Side-chain replacements in a minibinder against DsrH

The target is the sulfur relay protein DsrH from Gammaproteobacteria.

Target sequence: MTTLHIVRQSAFTTSDFAQCLQTVKDSDCIVFTDDGCYNLTHPCIKQLSVQVELKAIIEHVNARAINLTNTKATTITMNELVALTFQTDRVITWQ

Starting binder sequence: SERQKELRALYKIAFEKSLRKAKKSGHKGIPLIKEYYEFLMEAVENGDYDRALDYLLEILDLVN

In silico complex, binder last:
């Protein structure tokens, strides 16, 4: 079973990503939205297994001027995120 | 627009899956899910795509 984790808030300001990290499995995917995109620059990102897919909404990354050069995250569009929500076995929103 | 048409189709699919999940678990949240979907589609029509996403995420949280 694959779980899609959607993280909307920054670990700089909330515990949401930390809680996600306690639940995520190697086969899962994390999508960062909104201020959750700042998690790509937070030290706790290093706790993730390299197996976990990391994605962020390109529009939200660009709006925040986040540099993806040194991250393993890929970008997706909003349309792609909506598709992921019904293509994945389970979706958890961390808020 | 073509973006709006595609996005509306994707949201409809996501909504229908969420509605099926709600029906399987009992349907206490079904009226709210439908209300959020109406707001979601209004947001898409107005080009407020961040707000539309917010409503989808609320729907998903309800059927979680």
């Amino acid at each position: 079973m694959t779980t899609l984790h959607i993280v909307r808030q920054s670990a700089f300001t909330t515990s949401d990503f930390a809680q996600c990290l306690q639940t995520v499995k190697d086969s899962d995917c994390i999508v960062f939205t909104d201020d959750g995109c700042y998690n790509l620059t937070h030290p706790c990102i290093k706790q993730l297994s390299v197996q976990v897919e990391l994605k962020a909404i390109i529009e939200h990354v660009n709006a925040r001027a986040i540099n993806l050069t040194n991250t393993k995250a890929t970008t997706i569009t909003m349309n792609e995120l909506v598709a992921l929500t019904f293509q994945t076995d389970r979706v958890i929103t961390w808020q | 627009s073509e973006r709006q048409k595609e996005l509306r189709a994707l949201y409809k699919i996501a909504f229908e899956k969420s509605l099926r999940k709600a029906k399987k678990s009992g349907h206490k949240g079904i009226p709210l899910i439908k209300e959020y979907y109406e707001f979601l589609m209004e947001a898409v029509e107005n080009g407020d795509y961040d707000r539309a996403l917010d409503y989808l995420l609320e729907i998903l949280d309800l059927v979680n």

All structures and effects on binding here are computed predictions, not measurements, and may be mistaken.

1. Problem: How do I13M in helix 1 and D50Y in helix 3 affect the starting binder? Solution: The variant ranks worse, so the start remains the current lead. Met13 rests on target Phe86 as isoleucine did. Binder position 50 trades a hydrogen bond with target His60 for packing against target Glu59 and Met78, while binder Arg3 loses its salt bridge to that glutamate. Either replacement could be responsible.

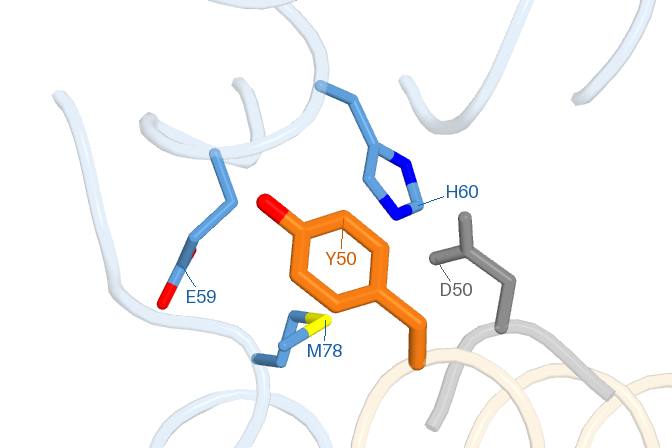
D50Y beside target Glu59, His60 and Met78, with the old side chain gray, the new one orange and target residues blue. These views use one predicted model apiece and draw its polar contacts as dashes; the text goes by what most predictions agree on, which may be fewer bonds.

2. Problem: What happens with E6K, E58P and L60H? Solution: They are predicted to destabilize the complex greatly. Binder Glu6 had hydrogen-bonded to target Asn79 and binder Leu60 had leaned on target Thr85, but this variant cannot be placed reliably. Proline may disrupt helix 3, though its effect is not isolated.

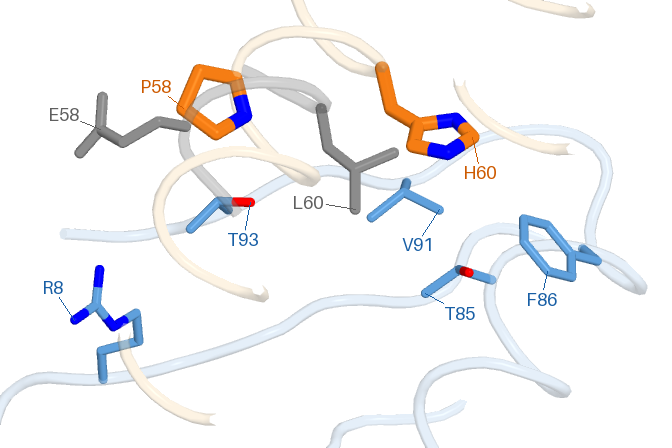
L60H and E58P with target Arg8, Thr85, Phe86, Val91 and Thr93.

3. Problem: How does the binder fare with L56F, L57I and E58R in helix 3? Solution: It ranks better and becomes the current lead. Phe56 keeps leucine's contact with target Val82 and also reaches Thr85. Binder Ile57 holds target Arg8 and Thr93 but gives up Ile6, and binder position 58 loses its faint touch on Arg8. Binder Ala14 now meets target Phe86. The larger ring at 56 may cover the target helix more fully, but the three replacements share the credit.

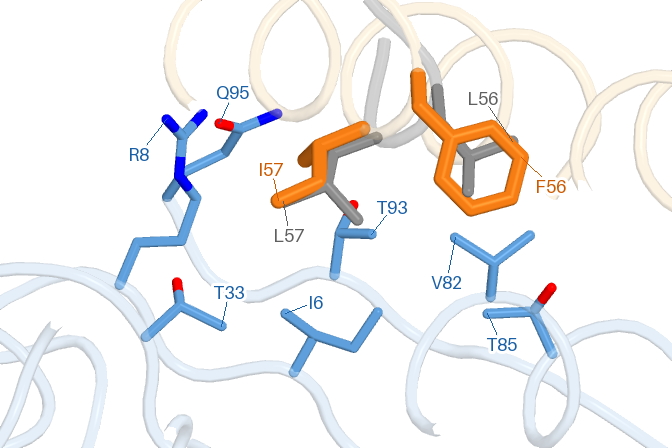
L57I and L56F with target Ile6, Arg8, Thr33, Val82, Thr85, Thr93 and Gln95.

4. Problem: What does H27N do in a binder loop? Solution: The ranking is essentially unchanged, and the current lead stays. Neither side chain makes lasting contact with the target, which probably explains the indifference.

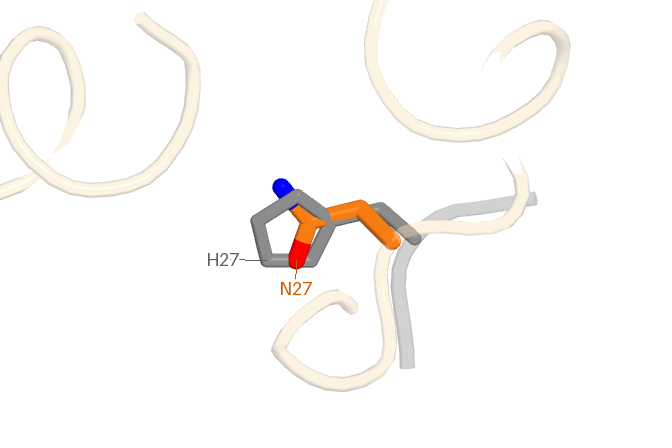
H27N, with no target residue near enough to draw.

5. Problem: What follows from L60F, near the end of helix 3? Solution: The variant is far inferior by the score. Binder Leu60 only grazes target Ile6, Thr85, Val91 and Thr93, whereas phenylalanine presses against Thr85 and Val91. Closer contact need not mean better fit, and the rigid ring may suit this space poorly.

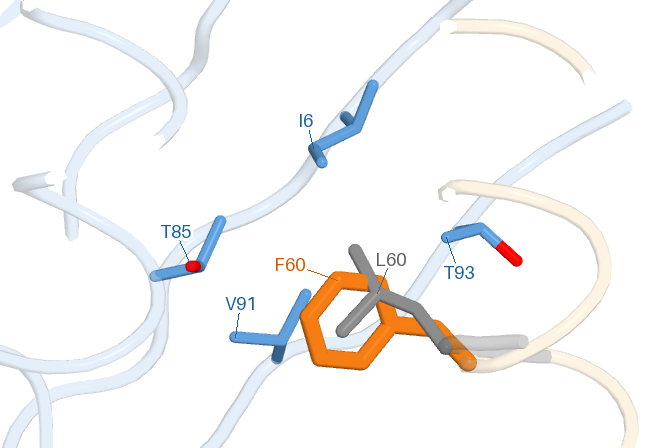
L60F with target Ile6, Thr85, Val91 and Thr93.

6. Problem: How does I13L in helix 1 compare with the current lead? Solution: It ranks far worse. Both isomers lie against target Phe86, although binder Leu53 loses its contact with target Thr33. Side-chain branching may matter, but the contacts do not explain so large a drop.

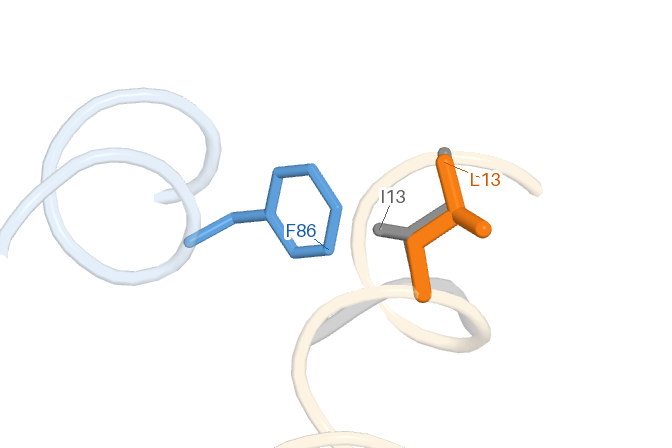
I13L beside target Phe86.

7. Problem: What is the effect of F56V? Solution: Strong destabilization of the complex is predicted. Binder Phe56 spanned target Val82 and Thr85, and with valine no dependable binding arrangement emerges. The short side chain probably cannot fill that space, and valine is also less favorable in helices.

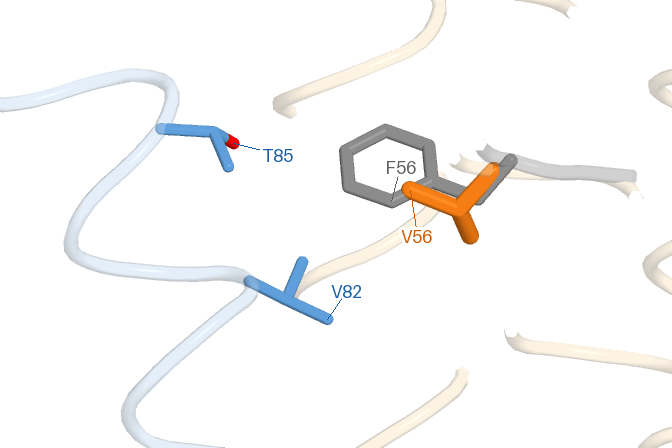
F56V, overlaid on the earlier design's pose, with target Val82 and Thr85.

8. Problem: Where do L7Y, Y49D and L60I leave the design? Solution: It ranks far worse. Binder positions 7 and 49 still meet target Asn79 and Met78 respectively, and Ile60 settles against target Val91. The salt bridge from binder Arg3 to target Glu59 disappears. Placing a charge against nonpolar Met78 is one possible cost among several.

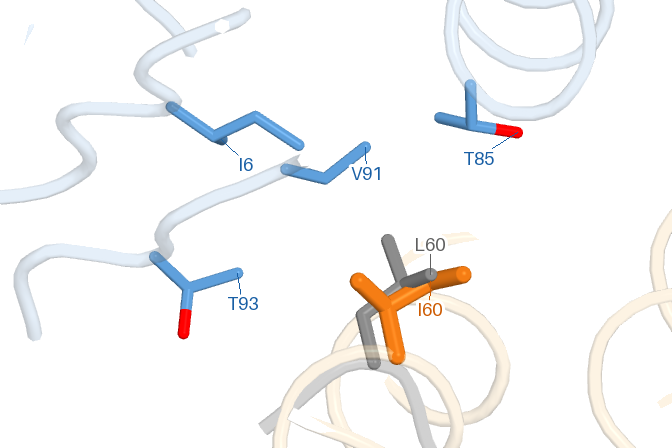
L60I with target Ile6, Thr85, Val91 and Thr93.

9. Problem: How does L60M fare? Solution: By the score, it is inferior. Methionine turns leucine's light contacts into packing against target Thr85, while binder Leu53 leaves target Thr33. Since both a flexible chain and a ring fall short here, leucine's shape seems to matter beyond its hydrophobicity.

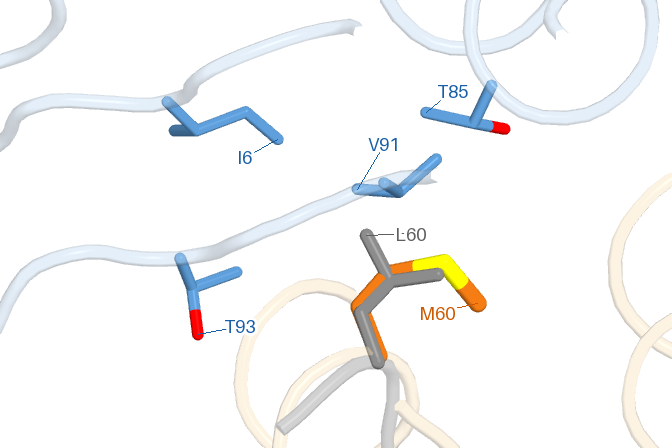
L60M with target Ile6, Thr85, Val91 and Thr93.

10. Problem: What comes of Q4E, early in helix 1? Solution: It is predicted to stabilize the complex and joins the current lead. Neither residue steadily touches the target, though binder Asp50 no longer sits near the like charge of target Asp34. Glutamate may favor the helix's amino-terminal end, but no direct contact explains the gain.

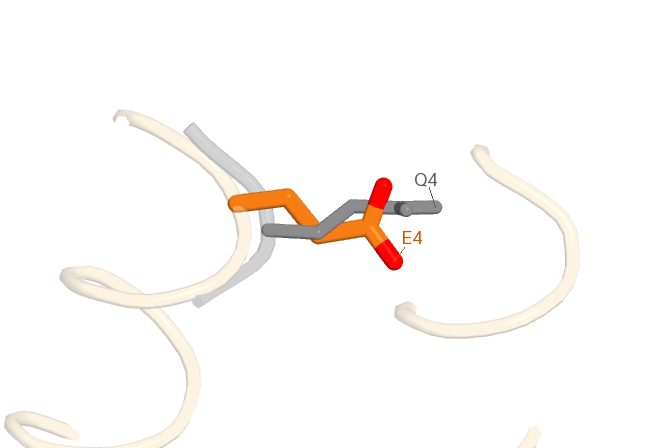
Q4E, with no target residue near enough to draw.

11. Problem: What do L7N, K17L and D61S do together? Solution: The variant ranks far worse. Binder Leu17 still lies on target Phe86 but cannot make lysine's hydrogen bonds to the backbone of target Phe86 and Thr88. Binder Asn7 only brushes target Asn79, where leucine packed. Binder Ser61 keeps the hydrogen bond to target Thr93 and adds one to Gln95, apparently too little to compensate.

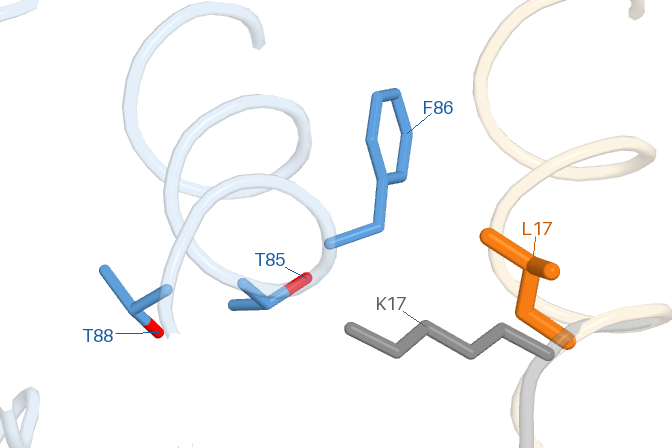
K17L with target Thr85, Phe86 and Thr88.

12. Problem: How do L7H and L10H in helix 1 affect the ranking? Solution: The variant is far inferior by the score, and its position on the target is uncertain. Both leucines had packed against target Asn79, with binder Leu10 also covering target Val82 and Phe86. Polar histidines probably suit this largely hydrophobic patch poorly.

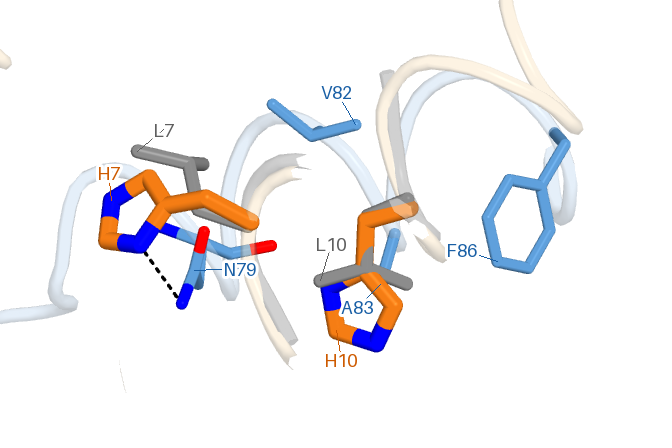
L10H and L7H with target Asn79, Val82, Ala83 and Phe86.

13. Problem: What results from E6D and F56Y? Solution: The pair ranks worse. Binder Tyr56 preserves the packing against target Val82 and Thr85 and adds a hydrogen bond to Thr85. The shorter Asp6 loses glutamate's hydrogen bond to target Asn79, and binder Arg3 loses its backbone bond there too. Those losses, or the cost of burying a hydroxyl, may outweigh the new bond.

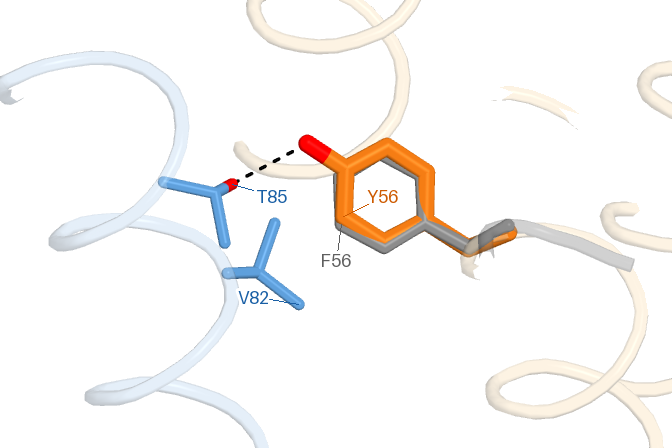
F56Y with target Val82 and Thr85.

14. Problem: What happens with A52G and R58E in helix 3? Solution: The variant is superior by the score and becomes the current lead. Where binder Arg58 had no steady partner, the restored glutamate forms a salt bridge with target Arg8 and a hydrogen bond with Gln95. Position 52 stays off the interface, while binder Leu7 and Leu53 gain contact with target Met78. Charge pairing is a plausible cause, though glycine may contribute.

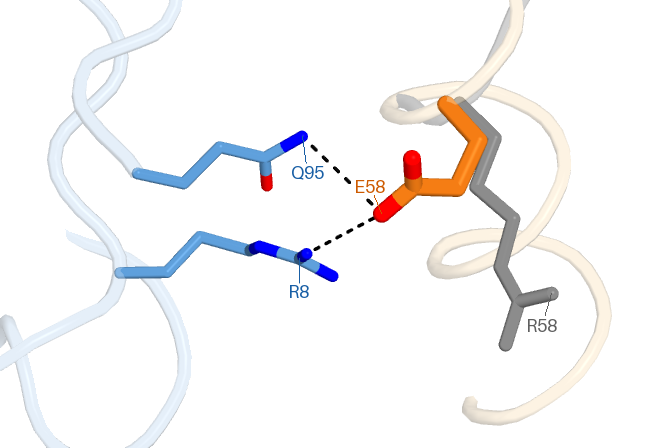
R58E with target Arg8 and Gln95.

15. Problem: How does the design respond to Y11H, F56L and I57L? Solution: It ranks far worse, with no trustworthy placement on the target. Binder Tyr11 and Phe56 had both rested on target Val82, and binder Ile57 on target Arg8 and Thr93. Both leucines were present at the start, which casts suspicion on His11 without isolating it.

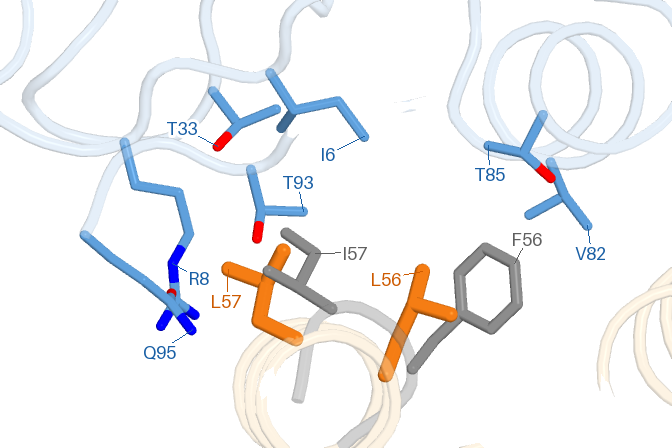
I57L and F56L, overlaid on the earlier design's pose, with target Ile6, Arg8, Thr33, Val82, Thr85, Thr93 and Gln95.

16. Problem: What about Y11H, F15Y and F56L? Solution: These are predicted to destabilize the complex severely, leaving its geometry unclear. Binder Phe15 had no stable target contact. The other two replacements recur from the previous variant, suggesting that shrinking both side chains around target Val82 is costly.

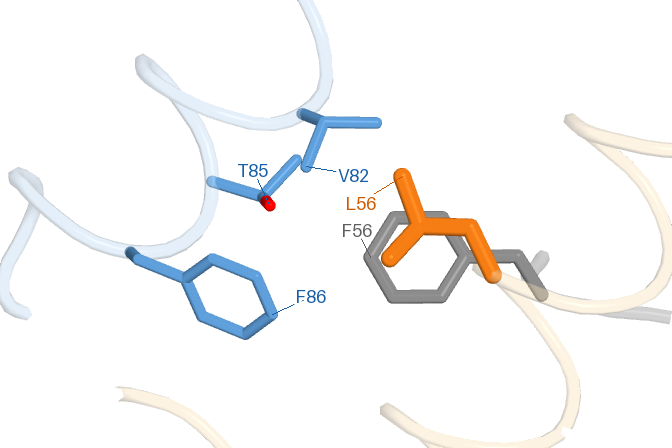
F56L with target Val82, Thr85 and Phe86.

17. Problem: How do D54W and L60Y compare with the current lead? Solution: They rank far worse. Binder Trp54 packs against target Arg8 and makes a backbone hydrogen bond with it, but aspartate's salt bridge is gone. Binder Tyr60 contacts target Val91 and hydrogen-bonds to Thr85. The lost charge pair may hurt, as may a ring at 60, judging from L60F.

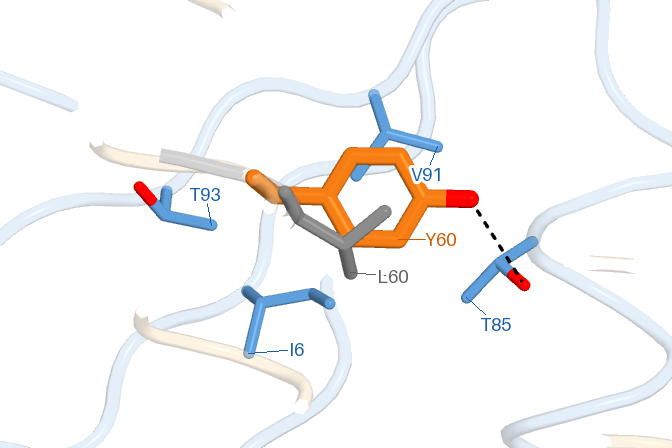
L60Y with target Ile6, Thr85, Val91 and Thr93.

18. Problem: What is the outcome of Y11L, K17R and Y49K? Solution: The variant is inferior by the score. Binder Leu11 still meets target Val82, but Lys49 scarcely reaches target Met78, where tyrosine packed. Binder Arg17 stays on target Phe86 without lysine's hydrogen bonds to the target backbone. Binder Glu6 and Glu58 also lose hydrogen bonds, so several losses may add up.

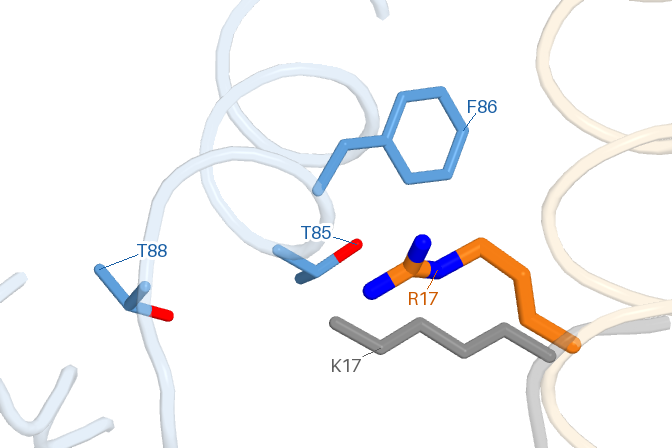
K17R with target Thr85, Phe86 and Thr88.

The best design is variant 14, which ranks far better than the start. It carries Q4E, A52G, L56F and L57I, with position 58 back at glutamate.

Final binder sequence: SEREKELRALYKIAFEKSLRKAKKSGHKGIPLIKEYYEFLMEAVENGDYDRGLDYFIEILDLVN

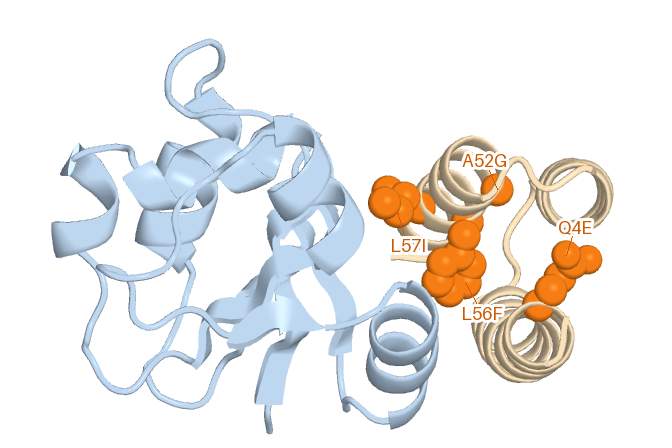
The final complex, with the target pale blue, the binder pale orange and side chains that differ from the start as orange spheres.

The predictions favor a binder whose helices 1 and 3 cover target Met78, Val82, Thr85 and Phe86 with hydrophobic side chains. Binder Leu7, Leu10, Ile13, Leu53 and Leu60 supply aliphatic packing, while Tyr11, Tyr49 and Phe56 supply rings. Single replacements give the clearest evidence, favoring isoleucine over leucine at 13, phenylalanine over valine at 56, and leucine over phenylalanine or methionine at 60.

Around this patch, the favored design has binder Lys17 bonding to the target backbone, and acidic binder Asp54 and Glu58 pairing with target Arg8, against which binder Ile57 also packs. Binder Glu6, Asp50 and Asp61 hydrogen-bond to target Asn79, His60 and Thr93 respectively. Away from the interface, glutamate is preferred to glutamine at binder position 4.

The predictions argue against rings at binder position 60 and a small side chain at 56. With less certainty, because the replacements came in groups, they also disfavor histidines on the hydrophobic face, a charge at 49, proline in helix 3, and giving up Lys17 or Asp54.